User: The target is the nucleotide exchange factor GrpE from Hyphomicrobiales.

Target sequence: MEGIELTDQIDEKTVDLAELASEFWKLLRNYDRVVDAAPENLKGGLIAQAKYGNRRLALILERHGMHIETFDGAPYSANLPVTAVNAEDVVGERDSVIEQTLEPAIIIGTTAIRTGRVFLRAEKSLE

Starting antibody Fv: VH: QITLKESGPTLVKPTQTLTLTCTFSGFSLRTSFFVASWIRQPPGKALEWLALIFFSDRKTNNPSLKSRLTVTKDTSKNQVVLTMTNMDPVDTATYYCARMGVDTSGDYWGQGTLVTVSS VL: DIQMTQSPSSLSTSVGDRVTITCRASQGIENYLAWYQQKPGKAPKLLIYEASKLQSGVASRFSGSGSGTDFTFTISSLQPEDVATYFCQQYYSGSLTFGQGTKLEIK

The two are predicted to dock like this:
Amino acid sequence: MEGIELTDQIDEKTVDLAELASEFWKLLRNYDRVVDAAPENLKGGLIAQAKYGNRRLALILERHGMHIETFDGAPYSANLPVTAVNAEDVVGERDSVIEQTLEPAIIIGTTAIRTGRVFLRAEKSLE
Amino acid sequence: QITLKESGPTLVKPTQTLTLTCTFSGFSLRTSFFVASWIRQPPGKALEWLALIFFSDRKTNNPSLKSRLTVTKDTSKNQVVLTMTNMDPVDTATYYCARMGVDTSGDYWGQGTLVTVSS
Amino acid sequence: DIQMTQSPSSLSTSVGDRVTITCRASQGIENYLAWYQQKPGKAPKLLIYEASKLQSGVASRFSGSGSGTDFTFTISSLQPEDVATYFCQQYYSGSLTFGQGTKLEIK
């Protein structure tokens, strides 16, 4: 009985960890924007904090067999573990590009356990 | 129909560097999420994982072979490449490439290529 | 690095018999375990993923169970075409590791 409940708790904690990782990643992405706008004499310390935060996130996830996947600049396709938040804006377009990853995909081992969220941009055909 | 094919030399001398190429058909490395793997099997022995490479270019090598392995991808050629340095007769094996099932479609494996390391 | 210990290393039994193969992980891997069948001269074939889920096109006599560290693969009624080597494989961590294999033969 106890082993079954521990296994269920671990599975729930894995899902919660993935969700927390996604939220922390979003904060780090926003922090990078603050760093870019900071006065030049402060950027060094802020960049170091950003690097530390990203490193800590990666290390914690790695202990659980997890890592983050992002898709900025990739061609959009249904074969990516993502959901587009503005799919209506590009309906019928064949050549869509992921302009920005809004939420990352979270991978455990070789399996996506949380899909990412992305914002698309339509690409025009060139002549 | 997704298929994978290993190519490269079948005979290598000790100390030489092995380069194997996995070519994907029916599946685009540029536009599709993937996890690709290299696995080897000495004659009559167990499967041994060598390396992983992800869509994002994240890479993981088997720690027992650590500095001997390099895995790369070339999305313009739809290929994943394994390089293994300082080959030894104990490295004689069939080498497989595989695309691991990150969805419900399952794994796809190449047929494998036997690489013999001898003088 | 997650070690996978598979038992037995070989097994000889009769057509129609129930076959049981076990796999133990050196640490918890939840249900991220696969079972493969490999016939001589062929690439491995995935039979079971997520410890207990049957891959499409695989006969229902194959099954798997377990979670955490202890896993079991079962053939409910051995058929002649099931002569092969069977491997477990974890895919929980960023590295993959295989069990050493179980060679299954018919008496």

Expert: All structures and binding outcomes here are predicted, not measured.

User: Numbering each chain sequentially, what does heavy p.Asp107Phe do?

Expert: Heavy Asp107, in CDR-H3, has no stable contact with GrpE. The mutant is expected to be a stronger binder and becomes the running best. The new ring rests against target Thr110, probably covering surface that the short, charged aspartate leaves open.

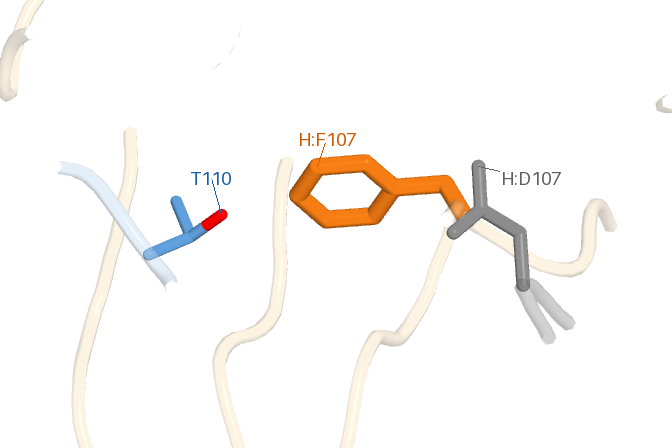
Heavy p.Asp107Phe beside target Thr110, with the old side chain gray, the new one orange and the target blue. Each close-up shows one of several predicted models, with close polar atoms joined by dashes; only those that persist from model to model count as bonds in the text.

User: Building on that, what about heavy p.Phe33Leu?

Expert: In CDR-H1, heavy Phe33 nestles against target Glu69, Leu80, Pro81 and Ile107, and shares a backbone hydrogen bond with target Asn79. With leucine, the design is far less likely to bind, by the model, and is dropped. No reliable placement emerges; leucine may be too small to replace the ring.

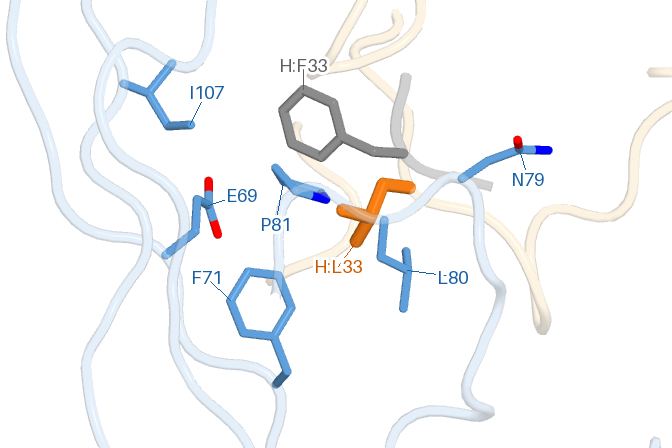
Heavy p.Phe33Leu with target Glu69, Asn79, Leu80, Pro81 and Ile107.

User: And heavy p.Ser56Arg?

Expert: This CDR-H2 serine hydrogen-bonds to target Glu69. Predicted binding is about level with the running best, so serine stays. Arginine lies along target Glu69 and Phe71 and hydrogen-bonds to the backbone of target Thr70 and Asp72, while heavy Phe33 loses touch with that glutamate. Gains and losses may cancel.

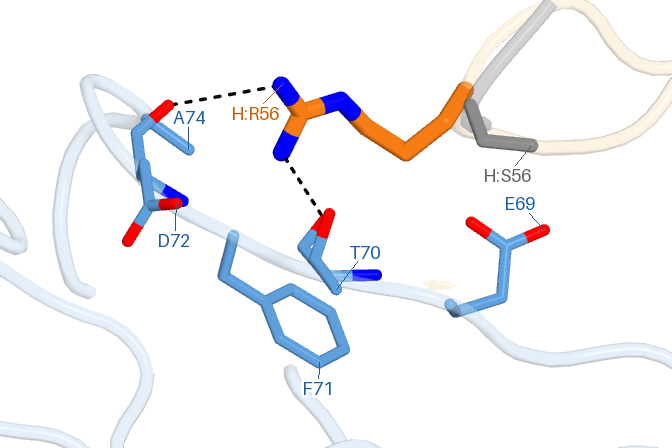
Heavy p.Ser56Arg with target Glu69, Thr70, Phe71 and Asp72.

User: What happens with light p.Leu96Gly?

Expert: Light Leu96, in CDR-L3, only grazes target Thr110. The design is about as likely to bind, by the model, and is not kept. Glycine makes no lasting contact and the antibody shifts: light Tyr92 gains contacts with target His64 and heavy Gly101 with target Thr110, while CDR-L1 loses some. The leucine seems to contribute little.

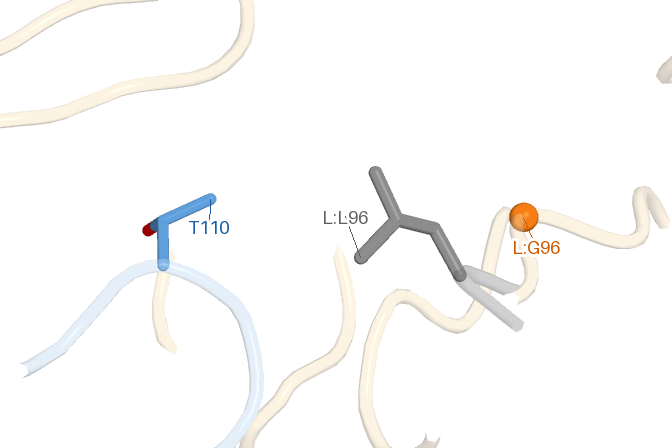
Light p.Leu96Gly beside target Thr110.

User: How does light p.Tyr91Glu fare?

Expert: This CDR-L3 tyrosine brushes target Ile108, Gly109, Thr110 and Thr111. A weaker binder is expected, so the running best stands. Glutamate skims the same stretch except Thr111, and a charge beside these uncharged residues may shed water without gaining a partner.

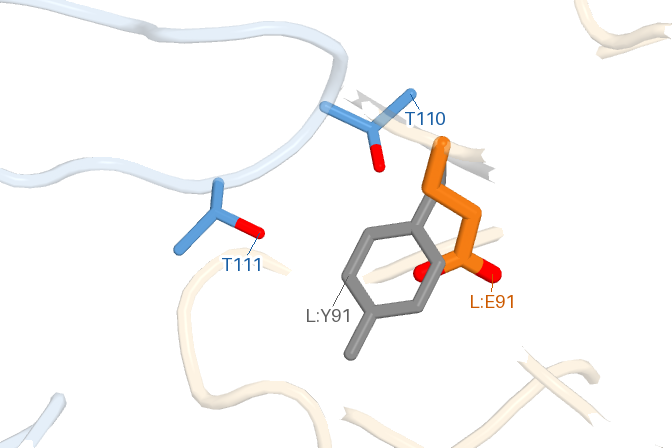
Light p.Tyr91Glu with target Thr110 and Thr111.

User: What about light p.Ser52Gly/p.Tyr91Phe?

Expert: Light Ser52, in CDR-L2, has no regular target contact, while light Tyr91 skims target Ile108 through Thr111. The pair is less likely to bind, by the model, and is set aside. Glycine adds no contact, and phenylalanine grazes only target Gly109. Either the lost tyrosine hydroxyl or a looser CDR-L2 could be responsible.

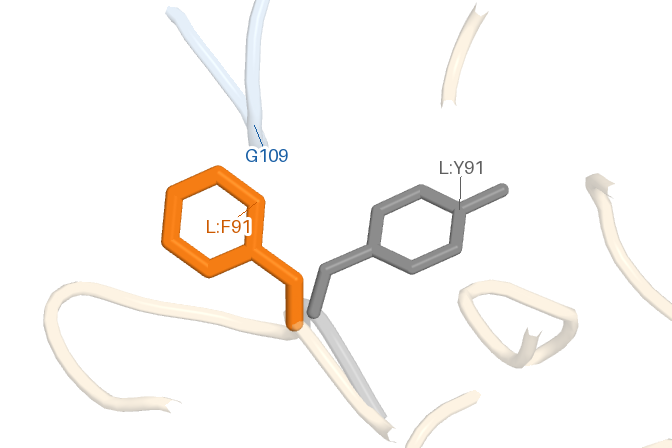
Light p.Tyr91Phe near target Gly109, with the old binder laid onto the new pose.

User: And light p.Tyr91Thr?

Expert: It replaces the same tyrosine, with its faint contacts along target Ile108 through Thr111. Expected binding is essentially unchanged, and tyrosine stays. Threonine brushes most of that stretch, while heavy Phe54 gains contact with target Glu69 and light Tyr92 with target His64. A ring appears dispensable here.

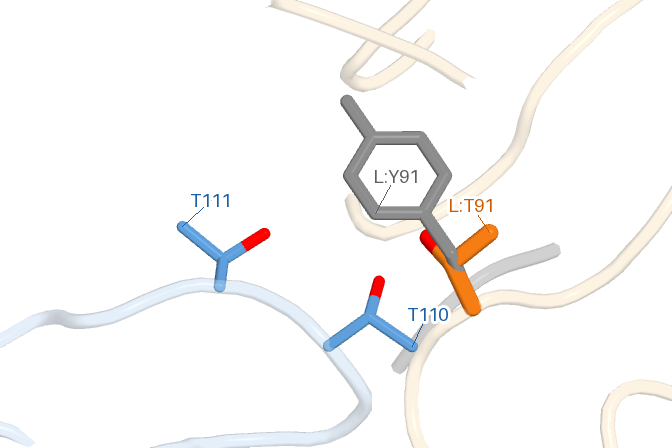
Light p.Tyr91Thr with target Thr110 and Thr111.

User: What does heavy p.Phe33Val do?

Expert: It removes the ring lying against target Glu69, Leu80, Pro81 and Ile107. This design is expected to be a much weaker binder and is discarded. As with leucine, its position on GrpE is uncertain, suggesting that smaller aliphatic side chains cannot fill this site.

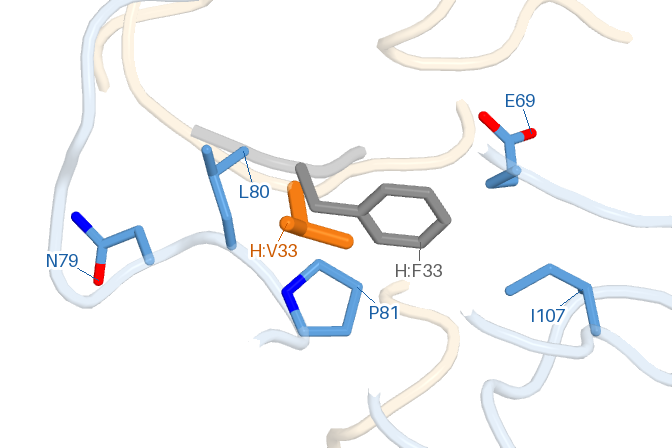
Heavy p.Phe33Val laid onto the earlier design's pose, with target Glu69, Asn79, Leu80, Pro81 and Ile107.

User: How about heavy p.Leu52Tyr/light p.Tyr91Thr?

Expert: Heavy Leu52, in CDR-H2, just reaches target Thr110, within the stretch that light Tyr91 brushes. By the model, binding is far less likely, and neither mutation is kept. No dependable complex is predicted. Since the threonine alone is neutral, suspicion falls on the bulky new tyrosine, which may crowd the interface.

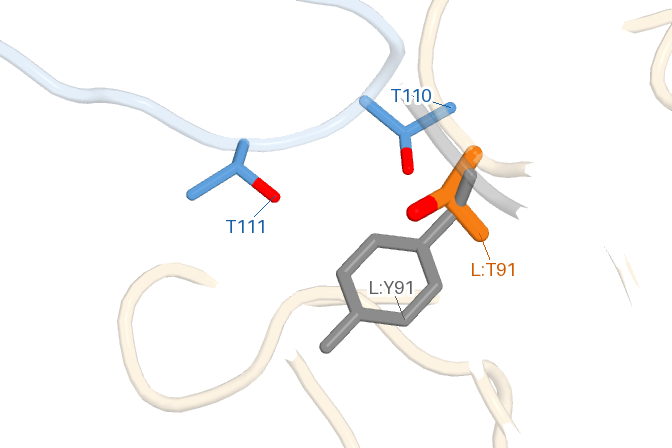
Light p.Tyr91Thr in the paired design, with target Thr110 and Thr111.

User: What does heavy p.Phe33Trp do?

Expert: Again it replaces the ring against target Glu69, Leu80, Pro81 and Ile107. The design is expected to be a much stronger binder and becomes the running best. Tryptophan retains those contacts and the backbone bond to target Asn79, reaches target Phe71 and hydrogen-bonds to target Glu69. Its broader ring and NH donor probably outweigh the loss of heavy Ser32's hydrogen bond to target Asn79.

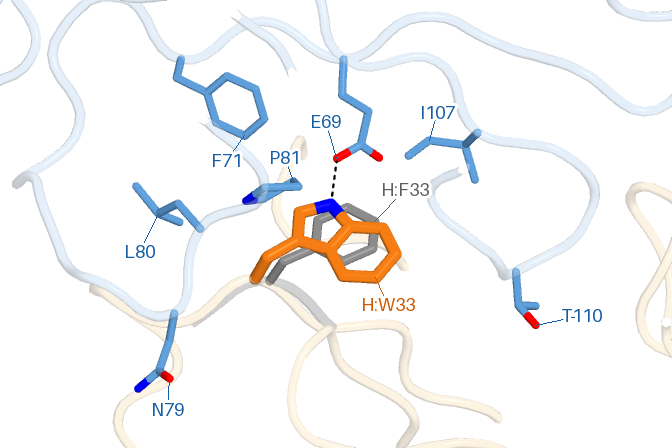
Heavy p.Phe33Trp with target Glu69, Phe71, Asn79, Leu80, Pro81 and Ile107.

User: From there, what about light p.Glu30Leu/p.Tyr91Thr?

Expert: Light Glu30, in CDR-L1, touches target Ile10, hydrogen-bonds to target Thr14 and sits near the similarly charged target Asp11. Light Tyr91 now shares a backbone hydrogen bond with target Thr110. The pair is expected to give a weaker binder and is dropped. Both replacements make only glancing contacts, and losing those bonds may cost more than relieving the repulsion gains. Neither mutation can be blamed alone.

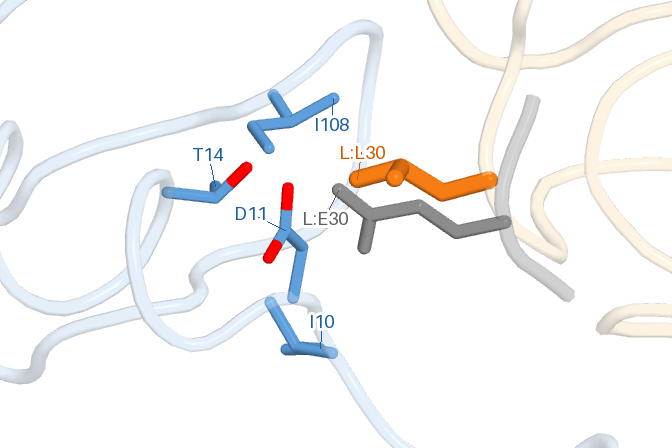
Light p.Glu30Leu with target Ile10, Asp11, Thr14 and Ile108.

User: And heavy p.Arg58Leu?

Expert: This CDR-H2 arginine forms a salt bridge with target Glu62 and leans on target His67. The mutant is far less likely to bind, by the model, so arginine stays. Leucine still meets the histidine, but the antibody shifts and loses contacts with target Glu69, Phe71 and Pro75. The salt bridge may help orient the heavy chain.

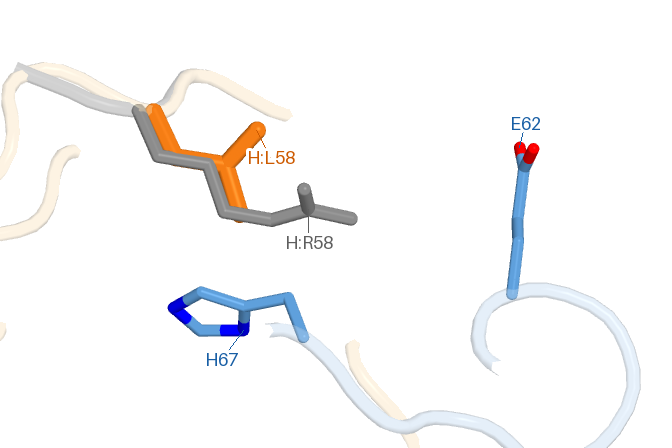
Heavy p.Arg58Leu with target Glu62 and His67.

User: How does heavy p.Phe55Val fare?

Expert: Heavy Phe55, also in CDR-H2, covers target Phe71, Ala74 and Leu80. A much weaker binder is expected, leaving the running best unchanged. The variant cannot be placed with confidence; valine is probably too short to span this hydrophobic patch.

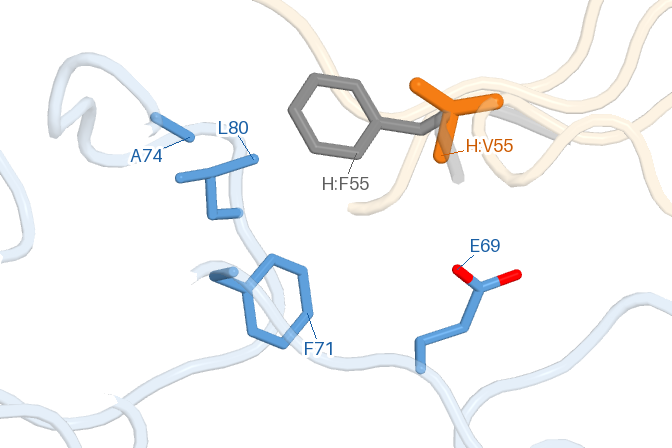
Heavy p.Phe55Val with target Glu69, Phe71, Ala74 and Leu80.

User: What happens with light p.Tyr32Phe/p.Gly94Ala?

Expert: Light Tyr32, in CDR-L1, rests on target Ile108 and Thr111, and light Gly94, in CDR-L3, grazes target Gly65 and Gly109. This design is more likely to bind, by the model, and becomes the running best. Phenylalanine adds contacts with target Ile10 and Ile113, while alanine brushes target Gly109 and Thr110. A less polar ring may suit the isoleucines and alanine may stiffen its loop, but their contributions cannot be separated.

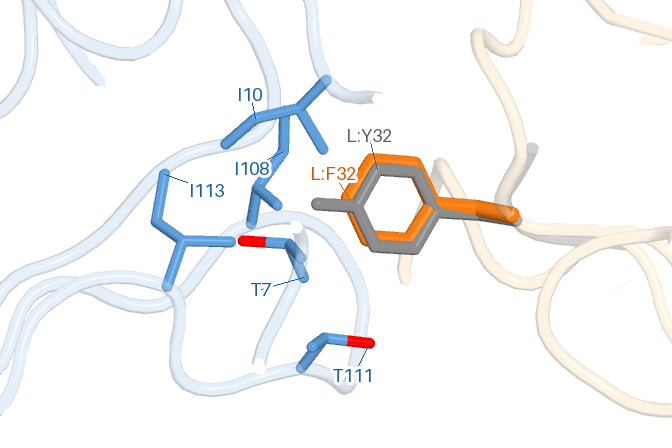
Light p.Tyr32Phe with target Ile10, Ile108, Thr111 and Ile113.

User: Which design is best overall, and what does GrpE want from a binder?

Expert: The best combines heavy p.Phe33Trp/p.Asp107Phe with light p.Tyr32Phe/p.Gly94Ala. It is expected to be a much stronger binder than the start, with a confidently predicted interface.

Its sequence: VH: QITLKESGPTLVKPTQTLTLTCTFSGFSLRTSWFVASWIRQPPGKALEWLALIFFSDRKTNNPSLKSRLTVTKDTSKNQVVLTMTNMDPVDTATYYCARMGVDTSGFYWGQGTLVTVSS VL: DIQMTQSPSSLSTSVGDRVTITCRASQGIENFLAWYQQKPGKAPKLLIYEASKLQSGVASRFSGSGSGTDFTFTISSLQPEDVATYFCQQYYSASLTFGQGTKLEIK

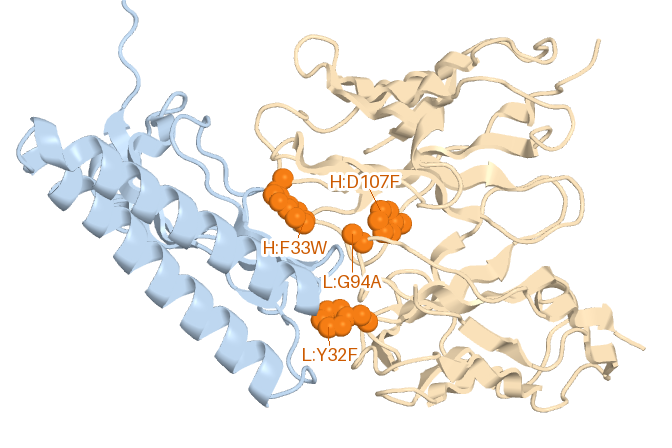
The whole final complex, with the target pale blue, the binder pale orange and side chains that differ from the start as orange spheres.

The predictions favor large aromatics on the patch around target Phe71 and Leu80: phenylalanine at heavy 55 and tryptophan at heavy 33, which also hydrogen-bonds to target Glu69. They favor phenylalanine at heavy 107 against target Thr110, and light Phe32 among the target's isoleucines, paired with light Ala94. Arginine is preferred to leucine at heavy 58, although its salt bridge is absent from the final model. Light Tyr91 and Tyr92 hold target Thr110 and Gly109 through backbone hydrogen bonds.

The predictions argue against smaller aliphatic residues at heavy 33 or 55, a negative charge at light 91 and, less certainly, extra bulk at heavy 52 or leucine at light 30.